Fitting a two-helix minibinder to a MarR family protein

The starting design is a 63-residue minibinder whose two helices lie against a MarR family protein from Eubacteriales, possibly just one domain of it. All structures and outcomes here are computed, with the effect of each replacement inferred from a modelled interface rather than measured.

Target sequence: MEYVIRLKRIYLPADVSDGHRILVDRLWPRGVSKEKAQIEYWHKEIAPSQVLRNQFHGGKITYAQFKQLYMDELEGNPESGLFVDGCRKWLETDCVTFLFGTKNEEENNAVVLRDWIMKKLEMLAFPFD

Starting binder: QLSPSKRAKLEEALRYAESLYETARRFREERAAAGKDDERSEAIASFIAFLERRIEQQRRFLQ

Predicted structure:
């Protein structure tokens, strides 16, 4: 089965092609109403810890360091397995879009999370394609 | 019949599923001890059931 997990800034207009719209940031985005956001689910427990987020946004660590530390948090977080299972179920009916707030669309927590989730989904599906 | 490389990959996937199962069961036990019984408890139970089936399937492929 082919998994489609997209990344999109929450400030862009919602579209039906987004499928299941899941906010993966810890904090609610400034200036976005609940009605405008049209999120299906906000899973803030999966987001990087506040300490880690502050270190990265404050320039204290590189993206490479942030990526490894966030992956370590995901491996130790019991909520991570539940989120993997949630994504598996959502993908049965539509694509999934992880929503995030940062302007840096290439180096952010949602990129790390998508890649991590895709790997875990592959492991759980093996060898039953 | 599984190739040696495919067998190794399946063994790794099985270890991951078993690790998730242990974590999920421990999480459920901790929540039960704290008196929690809500939507999260149902999601955990559903996940455990899924893992039990997947682990059984993976083990059968290795036998």
């Amino acid at each position: 089965m082919e998994y489609v997990i997209r990344l999109k800034r929450i400030y862009l207009p919602a579209d039906v092609s987004d499928g299941h719209r899941i906010l993966v940031d810890r904090l609610w985005p400034r200036g976005v109403s609940k009605e405008k956001a049209q999120i299906e689910y906000w899973h803030k427990e999966i987001a990087p810890s506040q300490v880690l987020r502050n270190q990265f946004h404050g320039g204290k660590i590189t993206y490479a360091q942030f990526k490894q530390l966030y992956m370590d948090e995901l491996e130790g977080n019991p909520e991570s397995g539940l989120f993997v299972d949630g994504c598996r179920k959502w993908l049965e009916t539509d694509c999934v879009t992880f929503l995030f707030g940062t302007k840096n669309e290439e180096e952010n927590n949602a990129v790390v999370l998508r890649d991590w989730i895709m790997k875990k989904l592959e492991m759980l599906a093996f060898p039953f394609d | 019949q599984l190739s040696p490389s495919k067998r190794a990959k399946l063994e790794e996937a099985l270890r991951y599923a078993e690790s998730l199962y242990e974590t999920a069961r421990r999480f459920r036990e901790e929540r039960a001890a704290a008196g929690k019984d809500d939507e999260r408890s149902e999601a955990i139970a559903s996940f455990i059931a899924f893992l039990e089936r997947r682990i059984e399937q993976q083990r059968r492929f290795l036998q």

The binder's first helix runs from the target's Phe126, past Met123 and Leu124, to Pro78 and Leu82. Its second helix forms a salt bridge with target Glu79, crosses the helical surface from Gly81 to Lys89, and reaches the loop spanning Phe126 to Phe128. Each mutant is made from the incumbent, the best design so far, and compared with it.

1. What happens with Leu20Phe and Gln57Arg, when the binder's Leu20 rests on target Leu124 and its Gln57 on target Phe128? The mutant ranks about level with the incumbent, which stays. Phe20 keeps Leu124 and also reaches the target's Gly81, Val84 and Lys120, while Arg57 still lies on Phe128. There is evidently room for a ring at position 20, though binder Tyr16 loses Leu124, which may offset the added packing.

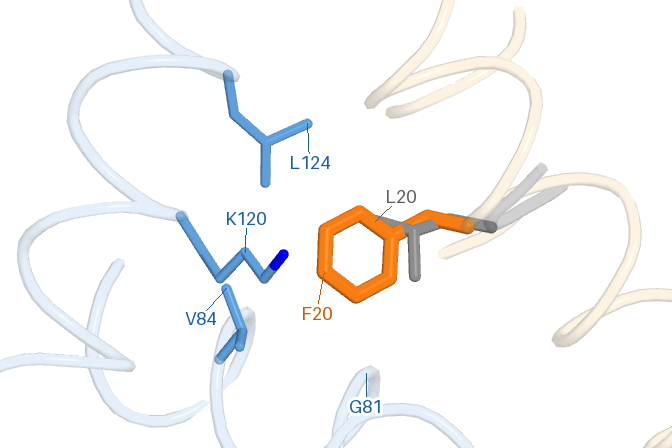
Leu20Phe beside Gly81, Val84, Lys120 and Leu124, with the old side chain gray, the new one orange and target residues blue. The close-ups each come from a single predicted structure, whose polar contacts are dashed; the discussion ignores those that don't recur across predictions.

2. How does Phe61Tyr fare, adding a hydroxyl to a ring that sits against the target's Pro127 and Phe128? The ranking hardly moves, and the incumbent remains. Tyr61 holds Pro127 but lets go of Phe128, which suggests that this particular contact is dispensable.

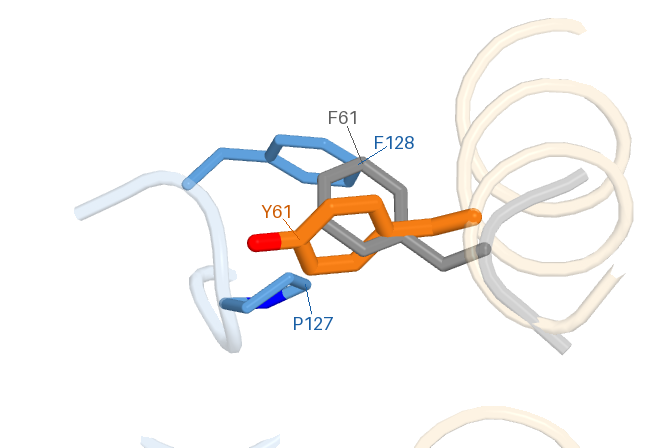
Phe61Tyr with the target's Pro127 and Phe128.

3. What comes of Leu20Ile with Phe50Met, where the old side chains lean on target Leu124 and Arg88, respectively? This pair ranks lower. Ile20 only grazes Leu124, and Met50 only brushes the target's Asp85 and Arg88. The hydrogen bond from binder Ser46 to target Lys89 disappears, as does binder Ala13's contact with target Phe126. Both replacements are hydrophobic, so the trouble is probably shape, though either could be responsible.

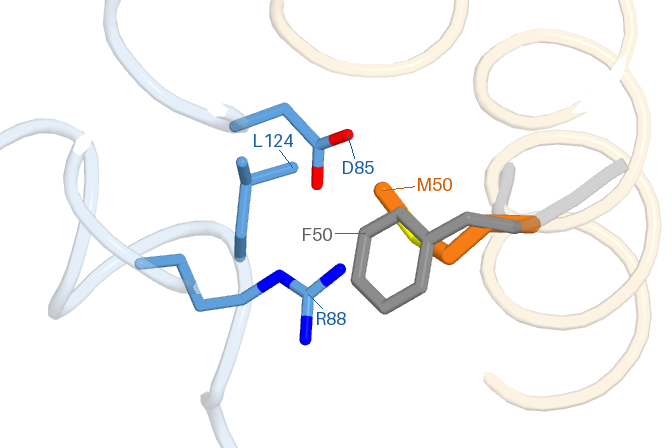
Phe50Met near the target's Asp85, Arg88 and Leu124.

4. What do Ala17Pro and Gln57Leu do, given that Ala17 is just within reach of target Leu124 and Gln57 touches target Phe128? The mutant falls below the incumbent. Pro17 presses on Leu124, and Leu57 turns to target Phe126, which loses the binder's Lys9, Leu10 and Ala13 and meets its Arg54 and Phe61 instead. Proline cannot donate a backbone hydrogen bond and may distort the first helix, although its effect is not isolated here.

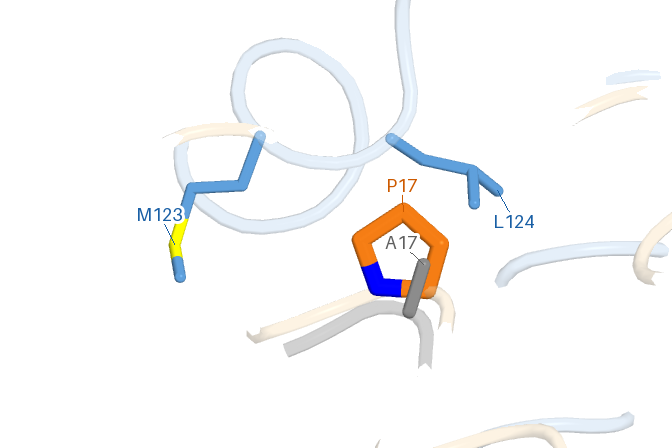
Ala17Pro beside the target's Met123 and Leu124.

5. How about Ala17Glu with Phe27Pro, changing the alanine at the edge of target Leu124 and the ring that covers target Pro78 and Leu82? The result ranks far lower, with no reliable placement on the target. Glutamate would bring a charge beside a hydrophobic residue, while proline would remove the ring and strain the helix. Either might be enough.

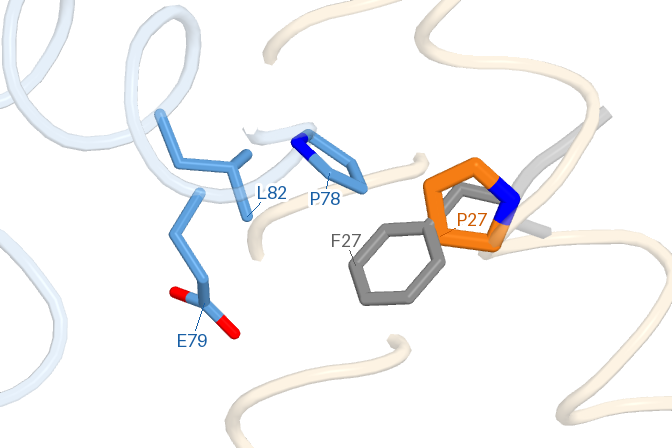
Phe27Pro overlaid on the incumbent's pose, with the target's Pro78, Glu79 and Leu82.

6. What is the effect of Gln57Asn alone, which shortens the amide side chain lying on target Phe128? The rank is essentially unchanged, so the incumbent stands. Asn57 makes no lasting contact with the target, implying that the glutamine's touch on Phe128 contributes little.

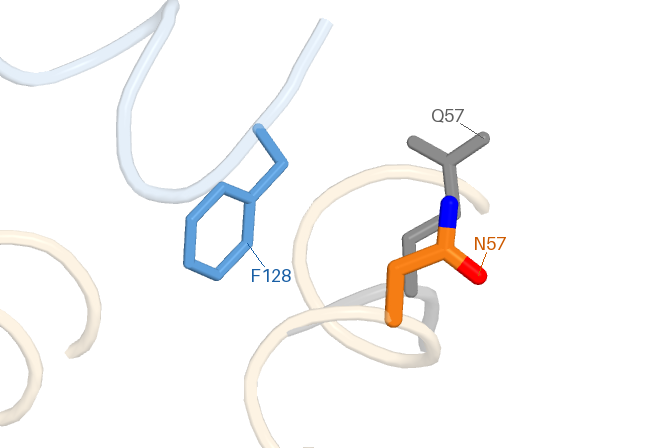
Gln57Asn and the target's Phe128.

7. Where does Phe47Lys land, replacing a ring that lies across the target's Gly81, Leu82 and Asp85? It ranks far below the incumbent, and the binder has no convincing predicted position. A nearby aspartate might seem to invite lysine. But glycine leaves a flat patch on the target helix, which a ring probably covers much better than a flexible, charged chain can.

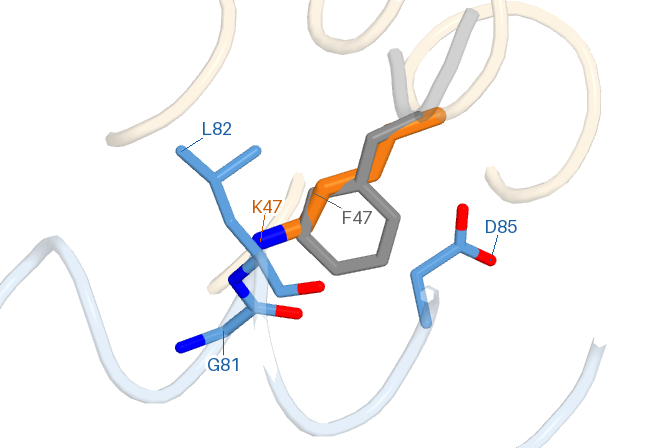
Phe47Lys with the target's Gly81, Leu82 and Asp85.

8. What follows from Ala13Ile and Leu20Trp, enlarging the residues that touch target Phe126 and Leu124, respectively? The two designs rank about equally, and the incumbent is kept. Ile13 adds target Met123, and Trp20 spreads over the target's Gly81, Val84, Lys120 and Leu124. Binder Tyr16 leaves Leu124 and hydrogen-bonds to target Glu75 and Lys120. As in the first mutant, a ring at position 20 seems to rearrange the packing without a net gain.

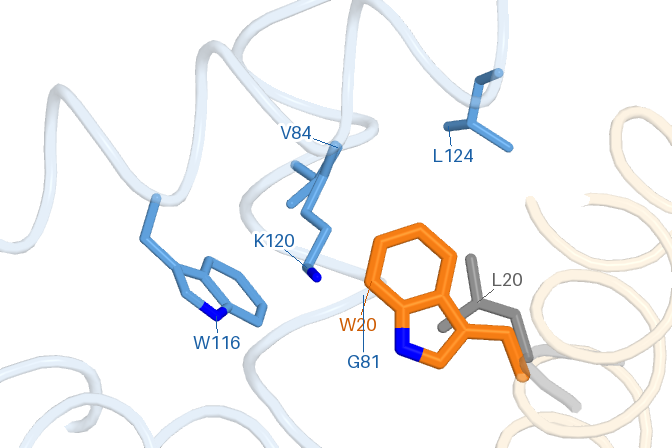
Leu20Trp among the target's Gly81, Val84, Trp116, Lys120 and Leu124.

9. How does Leu20Asp compare, putting a short acid in place of the leucine on target Leu124? Its rank drops steeply, and the complex can no longer be modelled with confidence. This single replacement suggests that position 20 needs a nonpolar side chain, since burying a carboxylate strips away its water with little compensation.

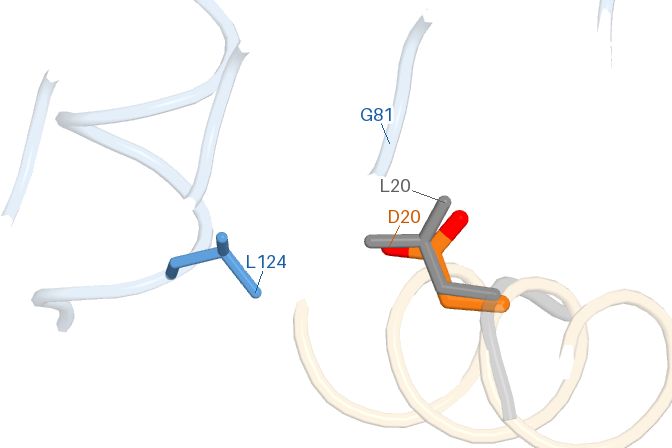
Leu20Asp superimposed on the incumbent's pose, near the target's Gly81 and Leu124.

10. What about Tyr16Glu with Gln57Ile, when Tyr16 spans the target's Lys120, Met123 and Leu124 and Gln57 meets its Phe128? The mutant ranks far lower and finds no dependable docking position. Position 57 has already tolerated arginine and asparagine, so losing the tyrosine's broad ring is the likelier cause, though isoleucine may contribute.

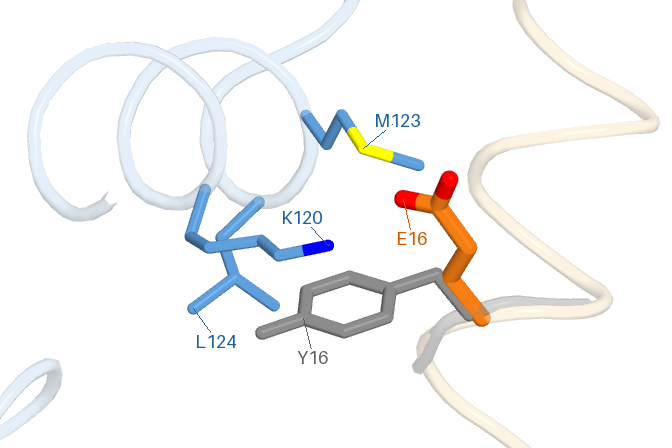
Tyr16Glu placed on the incumbent's pose, with the target's Lys120, Met123 and Leu124.

11. What results from Leu10Ile and Phe50Leu, where Leu10 contacts target Phe126 and Pro127 and Phe50 lies along target Arg88? The pair ranks lower. Both new residues keep those partners, but hydrogen bonds vanish between binder Ser46 and target Lys89 and between binder Gln58 and the Phe126 backbone. The Ser46 bond was also lost with Phe50Met, hinting that the ring helps seat this helix, although neither mutant changes position 50 alone.

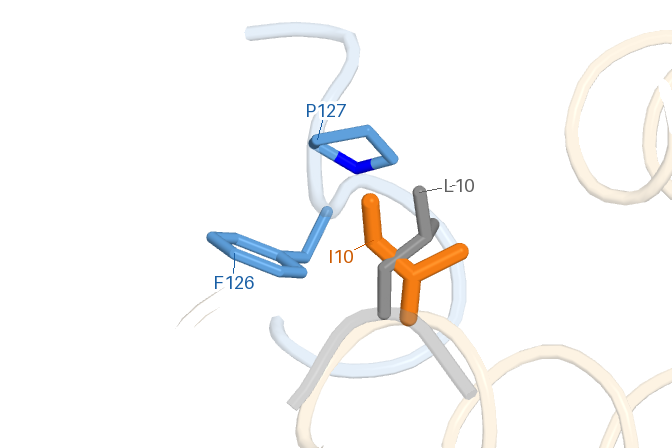
Leu10Ile against the target's Phe126 and Pro127.

12. How much does Leu51Lys matter, given that the leucine makes only glancing contact with target Leu124? It ranks far lower, leaving the binder's placement uncertain. So light a contact does not explain the drop. Leu51 may help pack the binder's own helices, or a charge may be poorly tolerated this close to Leu124.

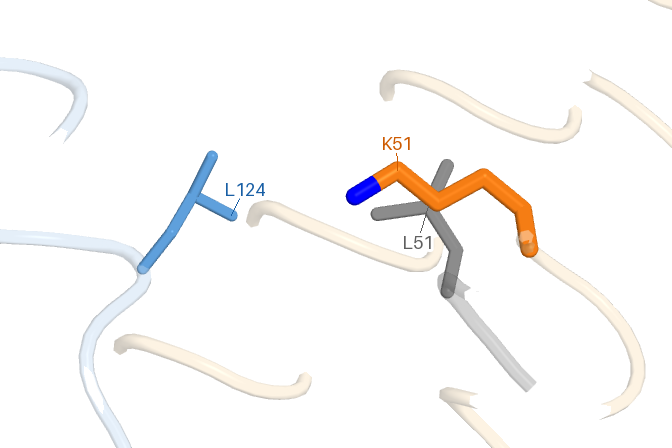
Leu51Lys near the target's Leu124.

13. What do Glu12Arg and Thr23Val bring, with Glu12 lying on target Met123 and Thr23 on target Pro78? Together they rank far beneath the incumbent, and no trustworthy arrangement emerges. One reverses a charge and the other exchanges a hydroxyl for a methyl group. The old contacts offer no clear explanation, and the two effects cannot be separated.

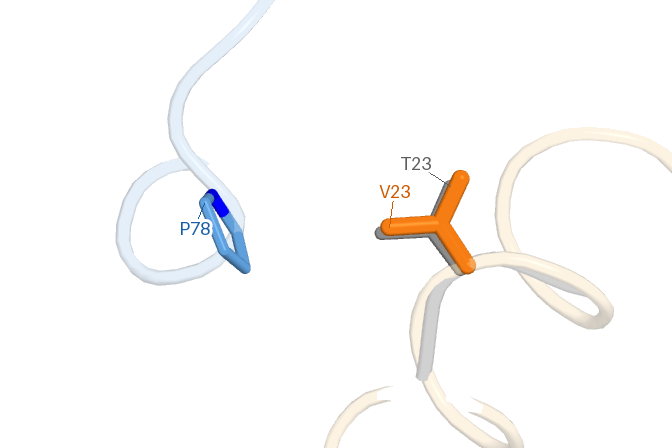
Thr23Val laid over the incumbent's pose, beside the target's Pro78.

14. How do Arg40Lys and Leu51Phe perform, changing the salt-bridge partner of target Glu79 and the leucine that skims target Leu124? This mutant ranks lower. Lys40 preserves the bridge, and Phe51 fits against target Asp85 and Leu124. Farther along, the binder's Lys9 and Gln58 lose target Phe126 and its Phe61 loses target Phe128. The extra bulk may nudge the helices away from that loop, though the lysine could share the blame.

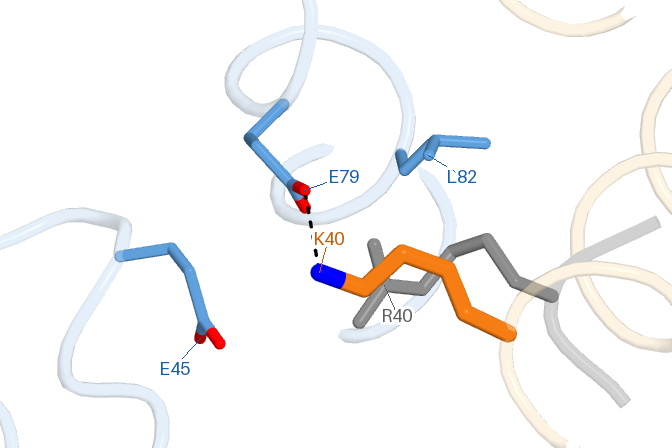
Arg40Lys with the target's Glu45, Glu79 and Leu82.

15. What happens with Ala13Ser and Phe61Leu, when Ala13 touches target Phe126 and Phe61 rests on target Pro127 and Phe128? The mutant ranks higher and becomes the incumbent, carrying both replacements forward. Ser13 hydrogen-bonds to the backbone of target Met123, and Leu61 keeps both of the ring's partners. Binder Leu10 loses Pro127, while binder Tyr16 and Leu20 slip off target Leu124. The new bond may outweigh those losses, but neither replacement can be credited alone.

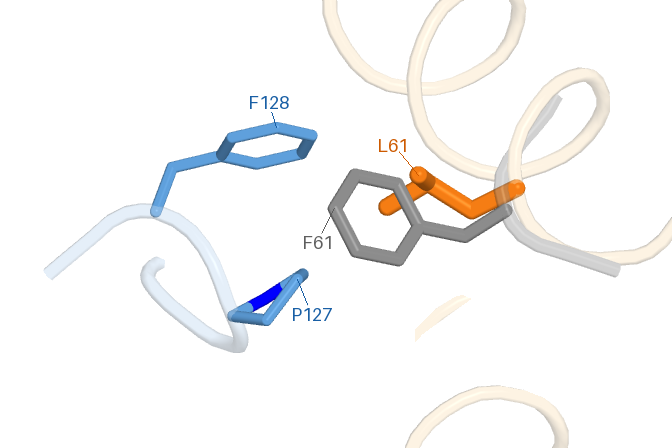
Phe61Leu against the target's Pro127 and Phe128.

16. What comes of Tyr16Asp with Gln58Ile, now that Tyr16 lies on target Lys120 and Met123 and Gln58 hydrogen-bonds to the backbone of target Phe126? The pair ranks far lower. Asp16 forms a salt bridge with Lys120 and still touches Met123, but Ile58 has no stable partner, and binder Phe47 loses target Leu82. Both acids tried at position 16 accompany large drops, suggesting that charge pairing is a poor substitute for the ring, though each came with another replacement.

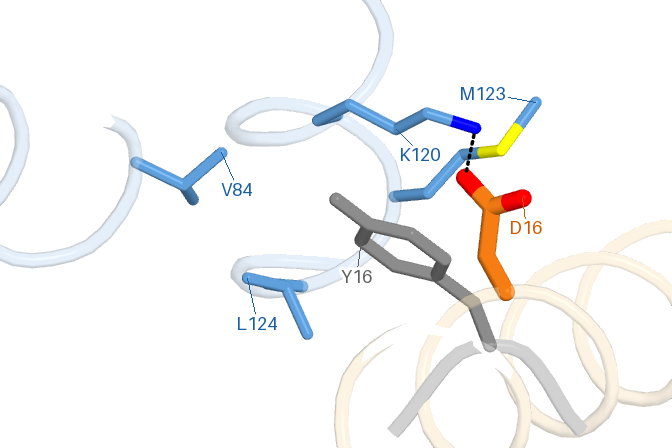
Tyr16Asp near the target's Val84, Lys120, Met123 and Leu124.

17. How does Phe27Met fare, replacing a ring that in this incumbent contacts the target's Pro78 and Glu79? It ranks higher and takes over as the incumbent. Met27 keeps both partners and reaches target Leu82, while binder Tyr16 and Leu20 regain target Leu124. This gain belongs to one replacement, whose flexible, nonpolar chain probably lets the first helix settle more snugly.

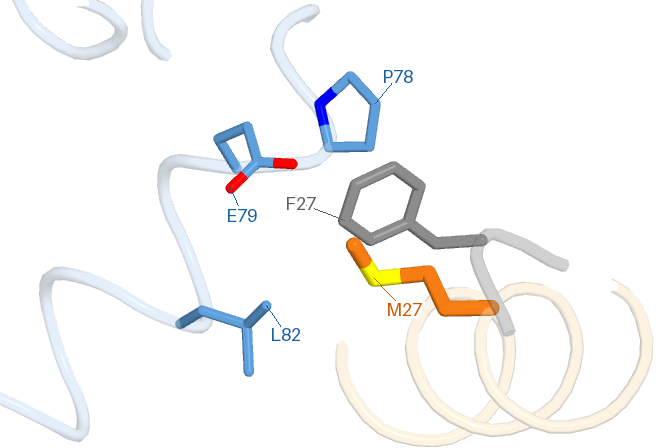
Phe27Met with the target's Pro78, Glu79 and Leu82.

18. What do Phe47His and Gln58Phe do, where Phe47 covers the target's Gly81, Leu82 and Asp85 and Gln58 bonds to its Phe126 backbone? The mutant ranks above the incumbent, and both replacements are kept. His47 retains the same partners with a more polar ring, which may suit Asp85. Phe58 trades the hydrogen bond for packing on target Leu124 and Phe126. Phe126 leaves the binder's Lys9 and Leu10 for its Arg54, Gln57 and Leu61. This regrouping is a plausible source of the gain, though the replacements were not tried separately.

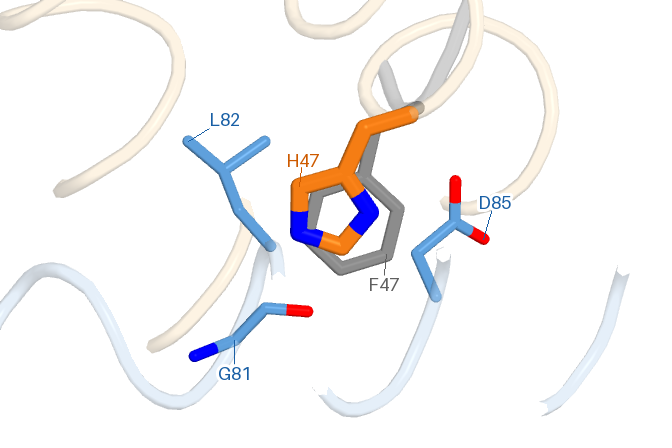
Phe47His over the target's Gly81, Leu82 and Asp85.

The best design overall carries Ala13Ser, Phe27Met, Phe47His, Gln58Phe and Phe61Leu. It ranks far higher than the start, and its interface is predicted with confidence.

Final binder: QLSPSKRAKLEESLRYAESLYETARRMREERAAAGKDDERSEAIASHIAFLERRIEQFRRLLQ

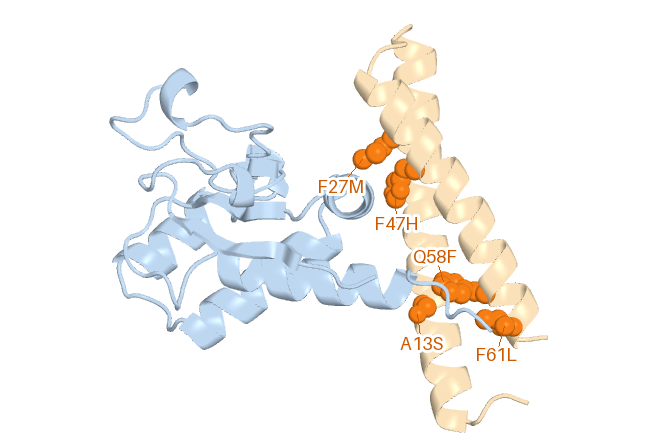
The whole final complex, with the target pale blue, the binder pale orange and the side chains that differ from the start as orange spheres.

So what does this target want from a binder? The predictions favor hydrophobic cover around its Met123, Leu124 and Phe126, supplied by the binder's Tyr16, Leu20 and Phe58, with Leu61 on the adjoining loop. Larger rings fit at position 20 without an evident gain. Along the target's helix and the loop before it, they favor flexible methionine at binder position 27 for Pro78 and Leu82, a flat ring at 47 over Gly81, and phenylalanine at 50 against Arg88. The best design also has polar links from binder Ser13 to the Met123 backbone, Arg40 to Glu79, Ser46 to Lys89 and Arg54 to the Leu124 backbone, though none was tested alone.

The predictions argue most clearly against aspartate at binder position 20 and lysine at 47 or 51. Paired replacements also caution against acids at 16, proline within the first helix, and changing Glu12 and Thr23 together. Extra contacts alone do not reliably raise the rank, and the modelled interface appears to depend more on keeping both helices well seated.